The target was a peptidase inhibitor I78 family protein from Burkholderia ubonensis.

Target sequence: MLKFLTPLILAAASTLAHAQPTEAAALPTLDQCTSFSQTLLNAPYGDDIAAKAKEHKLTVRVVSRDKQRFPVTMDYRTDRVNLHIKDGRVDKALCG

Starting nanobody (VHH), numbered sequentially along the chain: QVQLVESGGGLVQPGGSLRLSCAASGFTIDLYWMIWVRQAPGKGPEWIAYIWDDIPGPRDDSTKGRFTISRDNAKNTLYLQMTSLKPEDTALYYCARGAGPGIRYDYRGPGTQVTVSS

Co-folded model of the target and the binder:
Amino acid sequence: MLKFLTPLILAAASTLAHAQPTEAAALPTLDQCTSFSQTLLNAPYGDDIAAKAKEHKLTVRVVSRDKQRFPVTMDYRTDRVNLHIKDGRVDKALCG
Amino acid sequence: QVQLVESGGGLVQPGGSLRLSCAASGFTIDLYWMIWVRQAPGKGPEWIAYIWDDIPGPRDDSTKGRFTISRDNAKNTLYLQMTSLKPEDTALYYCARGAGPGIRYDYRGPGTQVTVSS
Repeated sequence: MLKFLTPLILAAASTLAHAQPTEAAALPTLDQCTSFSQTLLNAPYGDDIAAKAKEHKLTVRVVSRDKQRFPVTMDYRTDRVNLHIKDGRVDKALCG
Repeated sequence: QVQLVESGGGLVQPGGSLRLSCAASGFTIDLYWMIWVRQAPGKGPEWIAYIWDDIPGPRDDSTKGRFTISRDNAKNTLYLQMTSLKPEDTALYYCARGAGPGIRYDYRGPGTQVTVSS
């Protein structure tokens, strides 16, 4: 039973902040991509998913739709989310 | 804390079979590229099999048809089925979580020894 309750270390209220760092400072790590990918589960598939991913410097590709699996390249990427779509919704998402 | 622990190695005669297991904890293996690597004494590491999204990748020519990678997502465990074993398959076998092209990984297990000898 895993519980993550970690809120209170936010420093100073400074304010903020509009967006968090958007710079070219870093490409997403594999863990960041994986965490983001899991937020997509059960979401309706549509144009907004690619836009959300782009805000995190990630790309998306669809690797299956319903019972059809598309060929994929064997180039491993830490910044690409691969989507399995079932009945118009994200059924599985993983990075690579 | 990501952890990978291999088992199933041992001494086997030429022509024999072994099934290696790699139990993963701290992450879900079906979300990652998973790799089997072997290293014989005095040699560099050799990438022998990988699986991503339940699709095994191409194998190298020397193990083609003899080694099969698979996984059981409910047990969070990766497998390597080895058949028709030869003395040149003697090596330390370890699993790793892929982190880039080739034999790049961010975590590996300590390995399990496979020795093929009469």

All structures and binding effects described here were predicted by computation, and none was measured.

## Variant 1: Y32R

What Y32R produced was much weaker predicted binding. In the starting nanobody, Tyr32 of CDR1 lay against target Leu30 and Thr34 and hydrogen-bonded to target Asp31. Arginine might seem a natural partner for that aspartate, but no reliable complex was modelled, suggesting that charge could not replace the ring's fit.

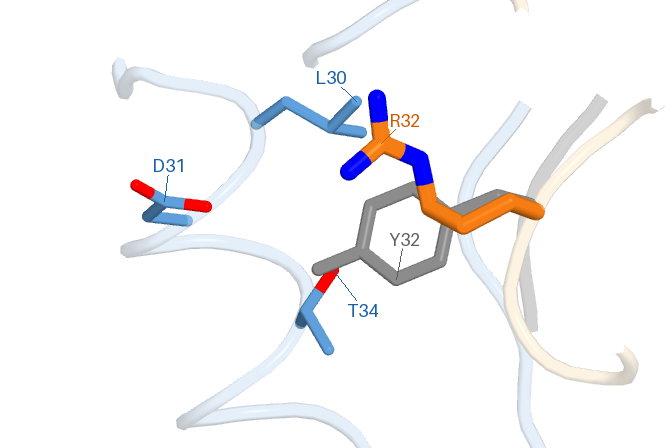
Y32R beside target Leu30, Asp31 and Thr34, with the old side chain gray, the new one orange and target residues blue. Only one of the repeated predictions is pictured each time, with dashes for its possible hydrogen bonds; a bond that most other predictions lack is treated as absent in the text.

## Variant 2: L31H

Introducing L31H brought a steep decline in predicted binding. Leu31 of CDR1 had rested against target Thr34 and Gln38, whereas the histidine variant could not be placed with confidence. A flat, polar ring probably suited this spot less well than an aliphatic side chain. The starting design remained the parent sequence.

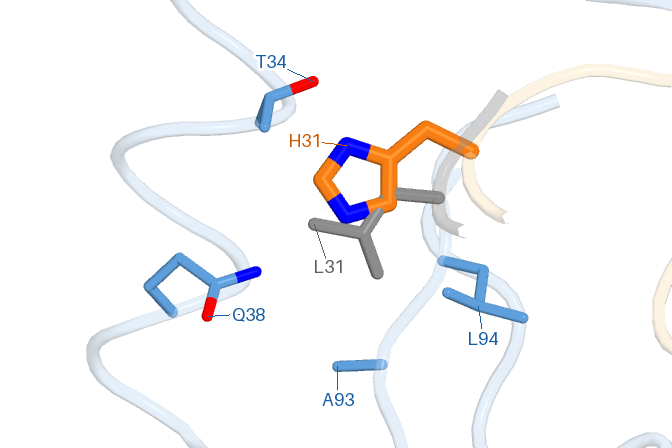
L31H with target Thr34, Gln38, Ala93 and Leu94.

## Variant 3: W52Y, I55R, A99Q

Together, W52Y, I55R and A99Q strengthened the predicted interaction, and this variant became the parent sequence. In CDR2, Tyr52 kept tryptophan's contact with target Leu94 and its hydrogen bond to the Cys95 backbone. It exchanged packing against target Asn82 and Gly96 for packing against Tyr76 and Cys95, and added a hydrogen bond to Asn82.

Arg55, like isoleucine, touched target Arg69, although this now brought like charges together. Gln99 of CDR3 remained peripheral. Binder Asp54 gained a salt bridge to target Lys92, while binder Asp53 lost its packing against target His84 and binder Gly98 its backbone hydrogen bond to target Tyr76. The new polar contacts may have outweighed these losses, but no single mutation could be credited.

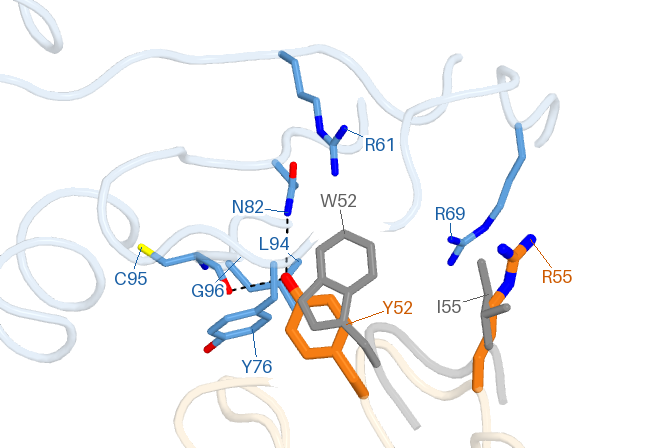
W52Y and I55R among target Arg69, Tyr76, Asn82, Leu94 and Cys95.

## Variant 4: R55W

What R55W produced was essentially unaltered predicted binding, so the parent sequence was retained. Tryptophan removed the positive charge beside target Arg69 and lay against target Met74 instead. Binder Asp54 switched its salt bridge from target Lys92 to Arg69. These contacts did not explain why relieving the repulsion brought no benefit.

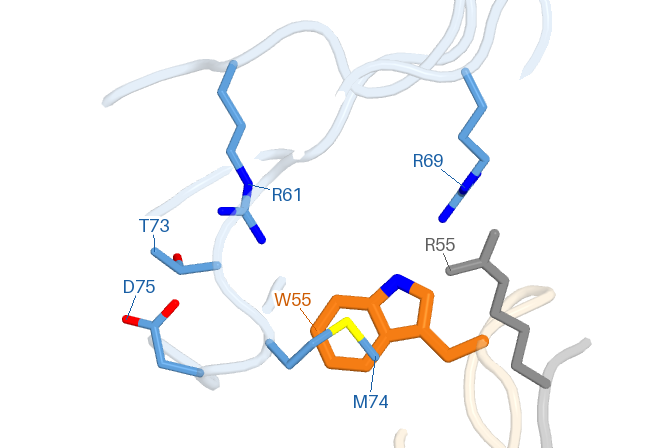
R55W near target Arg69, Met74 and Asp75.

## Variant 5: D53E, D54Y, R55E

Introducing D53E, D54Y and R55E into CDR2 gave a large decline in predicted binding, with no dependable model of the complex. Binder Asp53 had formed salt bridges with target Arg69 and Lys92 and a hydrogen bond with His84, and binder Asp54 had also paired with Lys92. Lengthening one acid and removing the other may have disrupted this network, whatever attraction Glu55 offered.

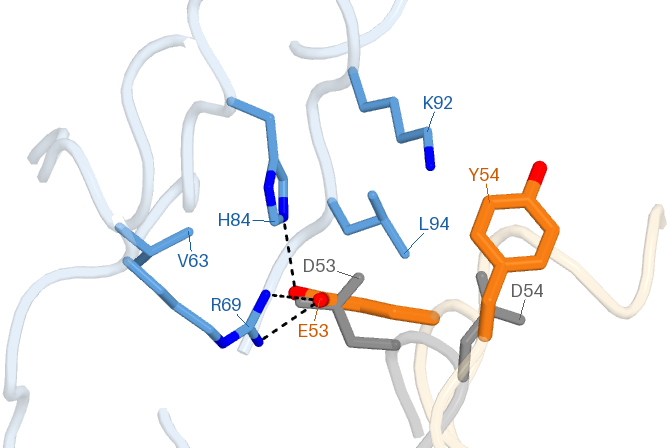
D53E and D54Y near target Arg69, His84, Lys92 and Leu94.

## Variant 6: L31I, R97L, G100L

The combination of L31I, R97L and G100L greatly weakened the predicted interaction and left the binding arrangement uncertain. In CDR3, Arg97 had formed a salt bridge with target Asp31, and Gly100 had grazed target Tyr76. Loss of the bridge was a plausible cause, but its effect could not be separated from the changes at binder positions 31 and 100.

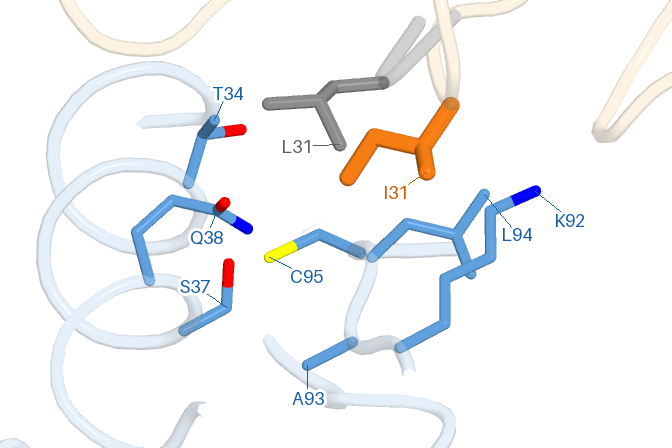
L31I, laid onto the parent's pose, near target Thr34, Gln38 and Leu94.

## Variant 7: L31I

What L31I produced on its own was weaker predicted binding. Isoleucine kept the contacts with target Thr34 and Gln38 and added Leu94, but neighboring binder Tyr32 lost its hydrogen bond to target Asp31. Branching closer to the backbone may have disturbed the loop enough to outweigh the extra packing.

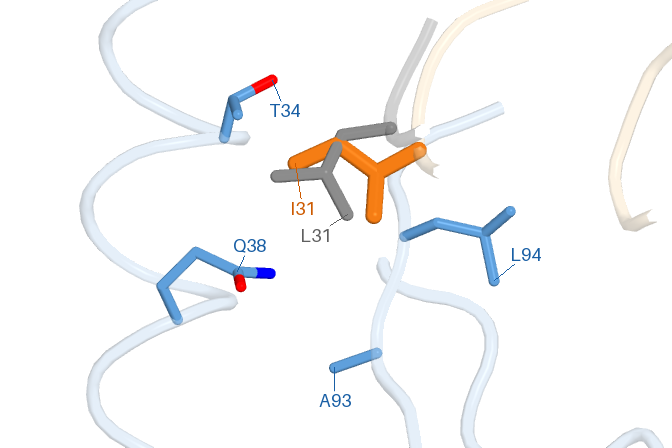
L31I with target Thr34, Gln38, Ala93 and Leu94.

## Variant 8: Y32H

Introducing Y32H led to a decline in predicted binding. Histidine still met target Leu30 but lost Thr34 and the hydrogen bond to Asp31, presumably because it lacked tyrosine's reach. Target Tyr76 also lost contact with binder Tyr52 and gained it with binder Gln99.

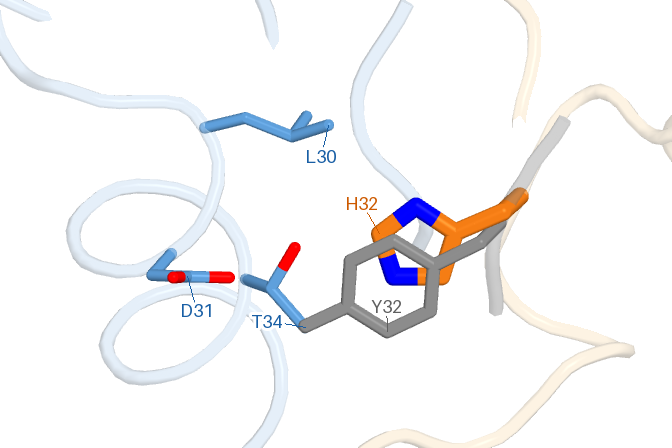
Y32H beside target Leu30, Asp31 and Thr34.

## Variant 9: L31K

The L31K mutation severely weakened the predicted interaction, and no convincing complex emerged. As with histidine, a more polar side chain had replaced the leucine lying against target Thr34 and Gln38. This patch appeared to prefer a nonpolar partner, even though both target residues carry polar groups.

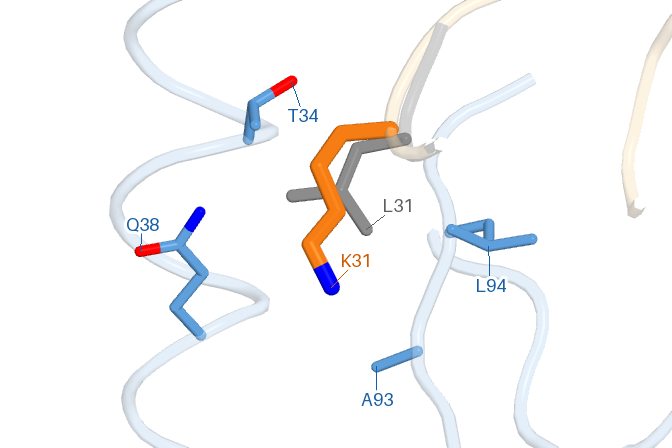
L31K with target Thr34, Gln38, Ala93 and Leu94.

## Variant 10: W33L

What W33L produced was tighter predicted binding, and the mutation joined the parent sequence. Leucine at this CDR1 position preserved the contact with target Tyr76, while binder Tyr52 gained packing against target Gly96. The smaller hydrophobic side chain may have allowed CDR2 to settle more closely against the target.

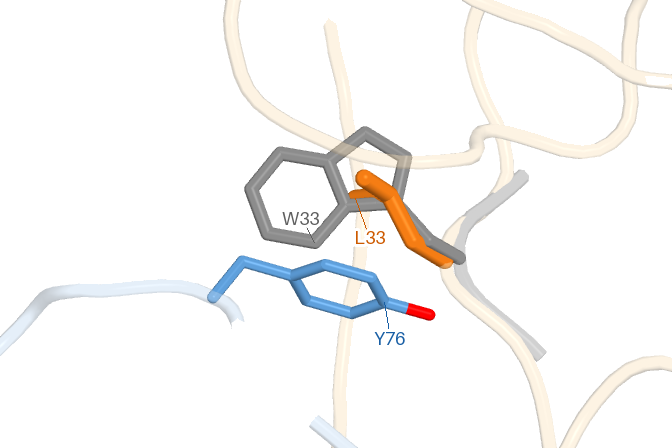
W33L beside target Tyr76.

## Variant 11: L33N

Introducing L33N caused a sharp decline in predicted binding, with no trustworthy placement of the nanobody. Asparagine is close to leucine in size but carries a polar amide. Since both tryptophan and leucine had packed against target Tyr76, the position seemed to require hydrophobic surface, and smaller size alone was not enough.

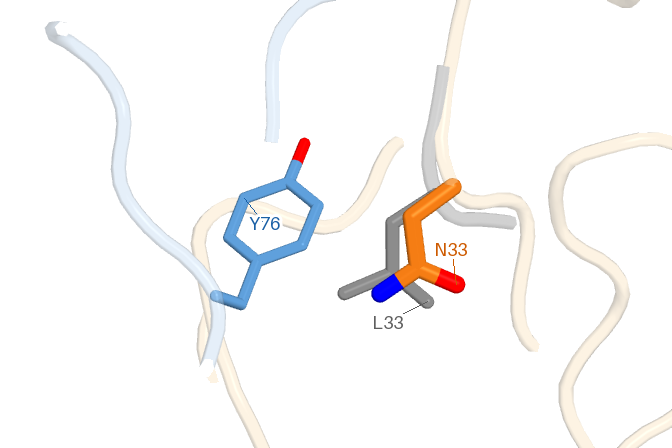
L33N beside target Tyr76.

## Variant 12: G100L

The effect of G100L was to weaken the predicted interaction. Leucine made full contact with target Tyr76, which glycine had only brushed, but binder Tyr52 lost its packing against target Gly96. The added CDR3 contact may have come at the expense of fit elsewhere.

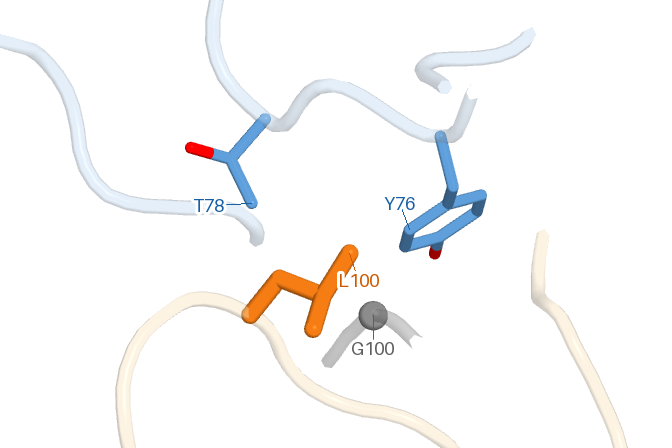
G100L near target Tyr76 and Thr78.

## Variant 13: L31I

What L31I produced in the parent sequence containing Leu33 was again weaker predicted binding. Isoleucine kept target Gln38 but exchanged Thr34 for Leu94. Binder Asp30 gained a backbone hydrogen bond with target Lys92, and binder Gln99 packed against target Leu30. The bond from binder Tyr32 to target Asp31 disappeared once more, supporting the inference that it mattered.

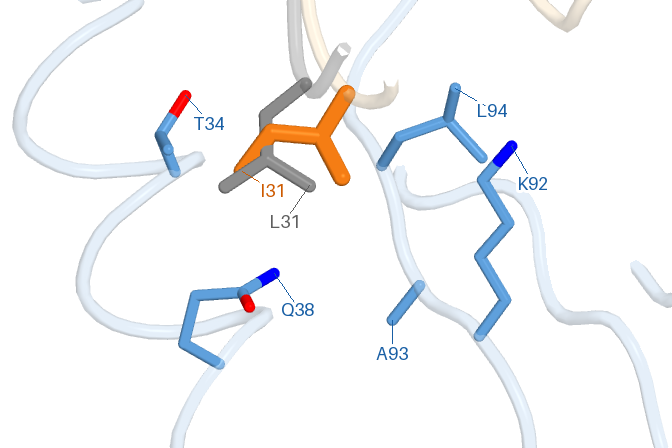
L31I near target Thr34, Gln38, Lys92 and Leu94.

## Variant 14: G100T

Introducing G100T gave a decline in predicted binding. Threonine scarcely reached target Tyr76, although binder Pro101 now lay against it. As with leucine, binder Tyr52 lost contact with target Gly96. The shared result suggested that CDR3 benefited from glycine's small size or backbone freedom.

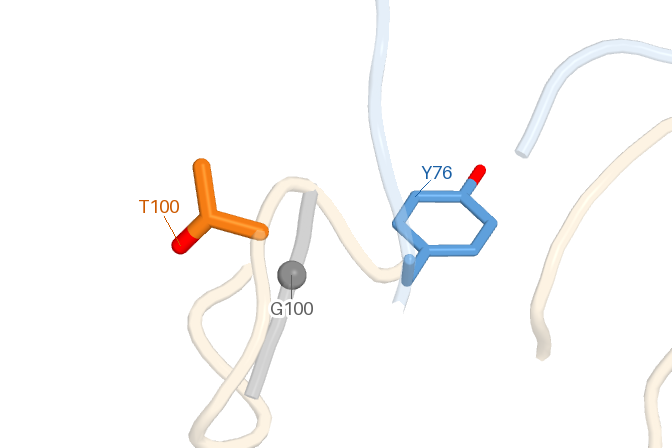
G100T beside target Tyr76.

## Variant 15: D30F, Y52F, R97E

Together, D30F, Y52F and R97E greatly weakened the predicted interaction, leaving no reliable structure to inspect. Asp30 of CDR1 had only skirted target Lys92 and Leu94. Phe52 lacked the hydroxyl with which tyrosine could bond to target Asn82 and Cys95, and Glu97 reversed the charge that had paired with target Asp31. Either loss could have been costly, but the mutations were not tested separately.

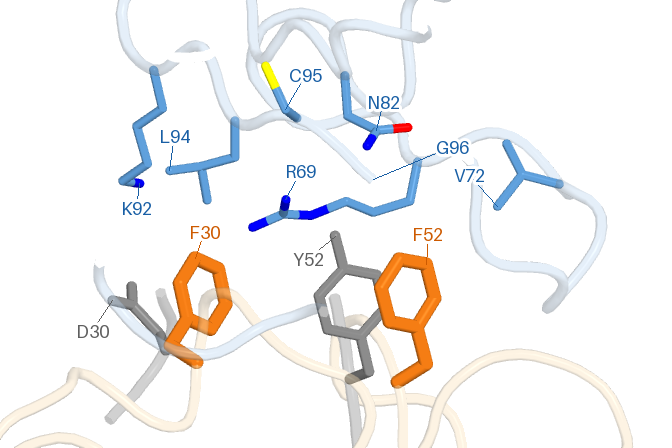
Y52F and D30F near target Asn82, Lys92, Leu94 and Cys95.

## Variant 16: Y52R, R55F, Q99N

What Y52R, R55F and Q99N produced was weaker predicted binding, with the nanobody shifted on the target. Arg52 kept target Tyr76 and bonded to the Asp75 backbone, but gave up Asn82 and Leu94 through Gly96 and approached the like charges of Arg61 and Arg80. Phe55 lay against target Thr73 and Met74, and Asn99 stayed peripheral. Binder Asp53 lost its bonds to target Arg69 and His84, while binder Arg71 moved clear of target Lys92. A positive charge at position 52 was a plausible, though not isolated, cause of the decline.

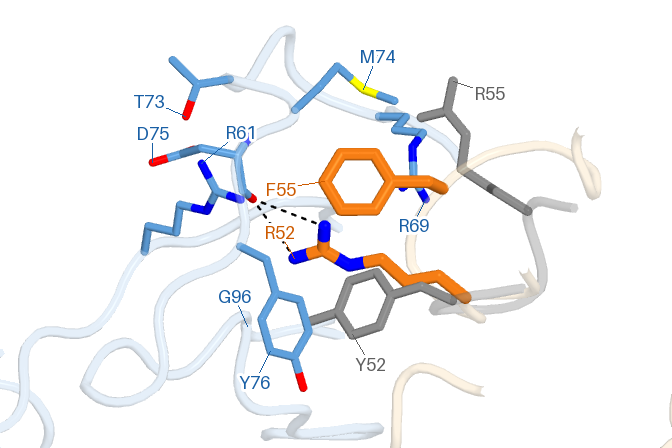
Y52R and R55F among target Arg61, Thr73, Met74, Asp75 and Tyr76.

## Variant 17: R97Y

Introducing R97Y brought a large decline in predicted binding, and the complex could not be modelled confidently. Tyrosine could not reproduce the salt bridge to target Asp31. This single mutation supported the idea that losing binder Arg97 had also contributed to the outcomes of variants 6 and 15.

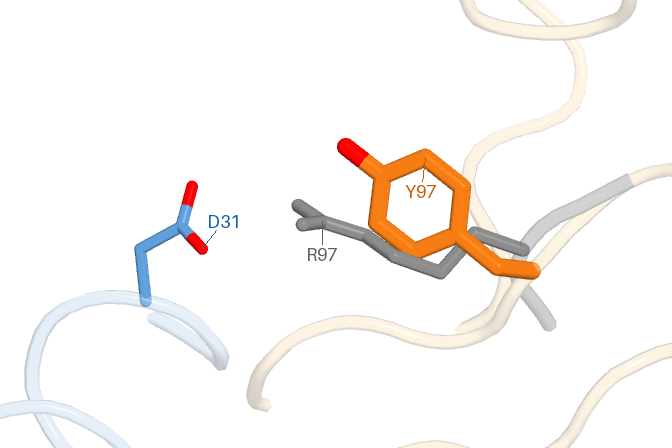
R97Y, laid onto the parent's pose, beside target Asp31.

## Variant 18: G98W

The G98W mutation greatly weakened the predicted interaction. Gly98 of CDR3 had made only glancing contact with target Leu30 and Tyr76, whereas both Trp98 and binder Tyr50 now packed against Tyr76. The contacts did not explain the loss, although a bulky residue in place of glycine may have strained the loop.

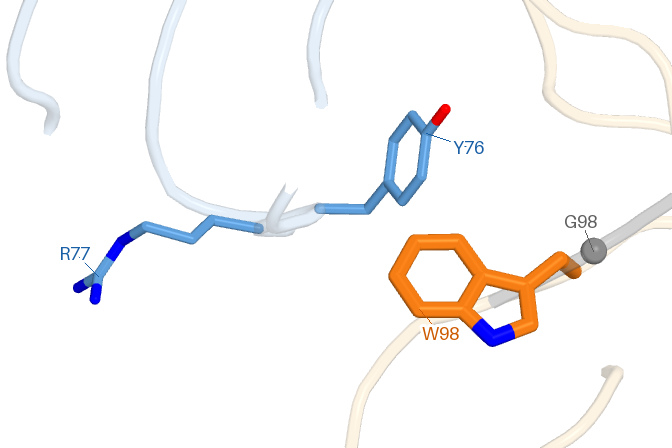
G98W near target Tyr76 and Arg77.

## Variant 19: R55W

What R55W produced in the parent sequence containing Leu33 was tighter predicted binding, and it was kept. Tryptophan removed the like charge beside target Arg69 and lay across Met74 and Asp75. Binder Tyr52 gained a hydrogen bond to the target Gly96 backbone, and the salt bridge with target Arg69 passed from binder Asp53 to Asp54. The same mutation had been neutral alongside Trp33, so its value apparently depended on the residue at position 33.

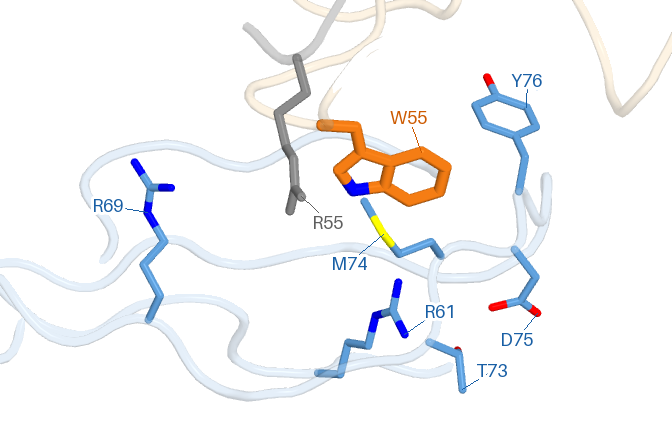
R55W near target Arg69, Met74, Asp75 and Tyr76.

## What the target favored

The best design was variant 19, which carried W33L, W52Y, I55W and A99Q. Its interface was modelled with confidence, and its predicted binding was far better than that of the starting nanobody.

Final sequence: QVQLVESGGGLVQPGGSLRLSCAASGFTIDLYLMIWVRQAPGKGPEWIAYIYDDWPGPRDDSTKGRFTISRDNAKNTLYLQMTSLKPEDTALYYCARGQGPGIRYDYRGPGTQVTVSS

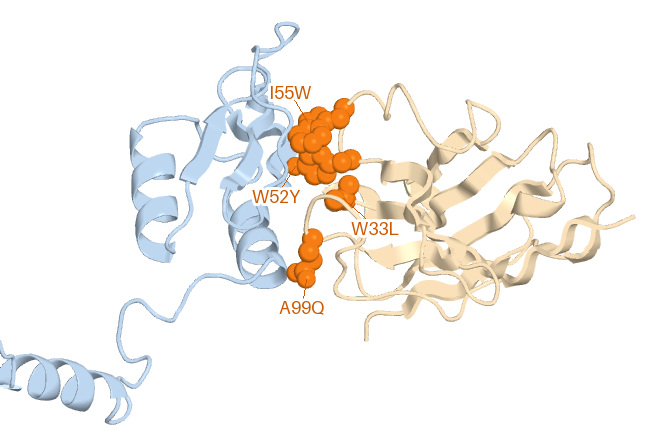
The final complex, with the target pale blue, the binder pale orange and side chains that differ from the start as orange spheres.

In CDR1, the predictions favored leucine at position 31 against target Thr34 and Gln38, tyrosine at 32 bonded to target Asp31, and a moderately sized hydrophobic residue at 33 against target Tyr76. In CDR2, they favored tyrosine at 52, which combined packing with hydrogen bonds to target Asn82 and the Cys95 and Gly96 backbone, although it was never tested alone. Aspartates at 53 and 54 complemented target Lys92 and Arg69, and tryptophan at 55 covered target Met74 and Asp75 once Leu33 was present. In CDR3, they favored arginine at 97, paired with target Asp31, and glycines at 98 and 100.

The predictions disfavored polar replacements at binder positions 31 and 33, isoleucine at 31, loss of Tyr32 or Arg97, and added bulk at either glycine. Extra packing was not in itself enough, since several variants gained contacts and were still predicted to bind more weakly.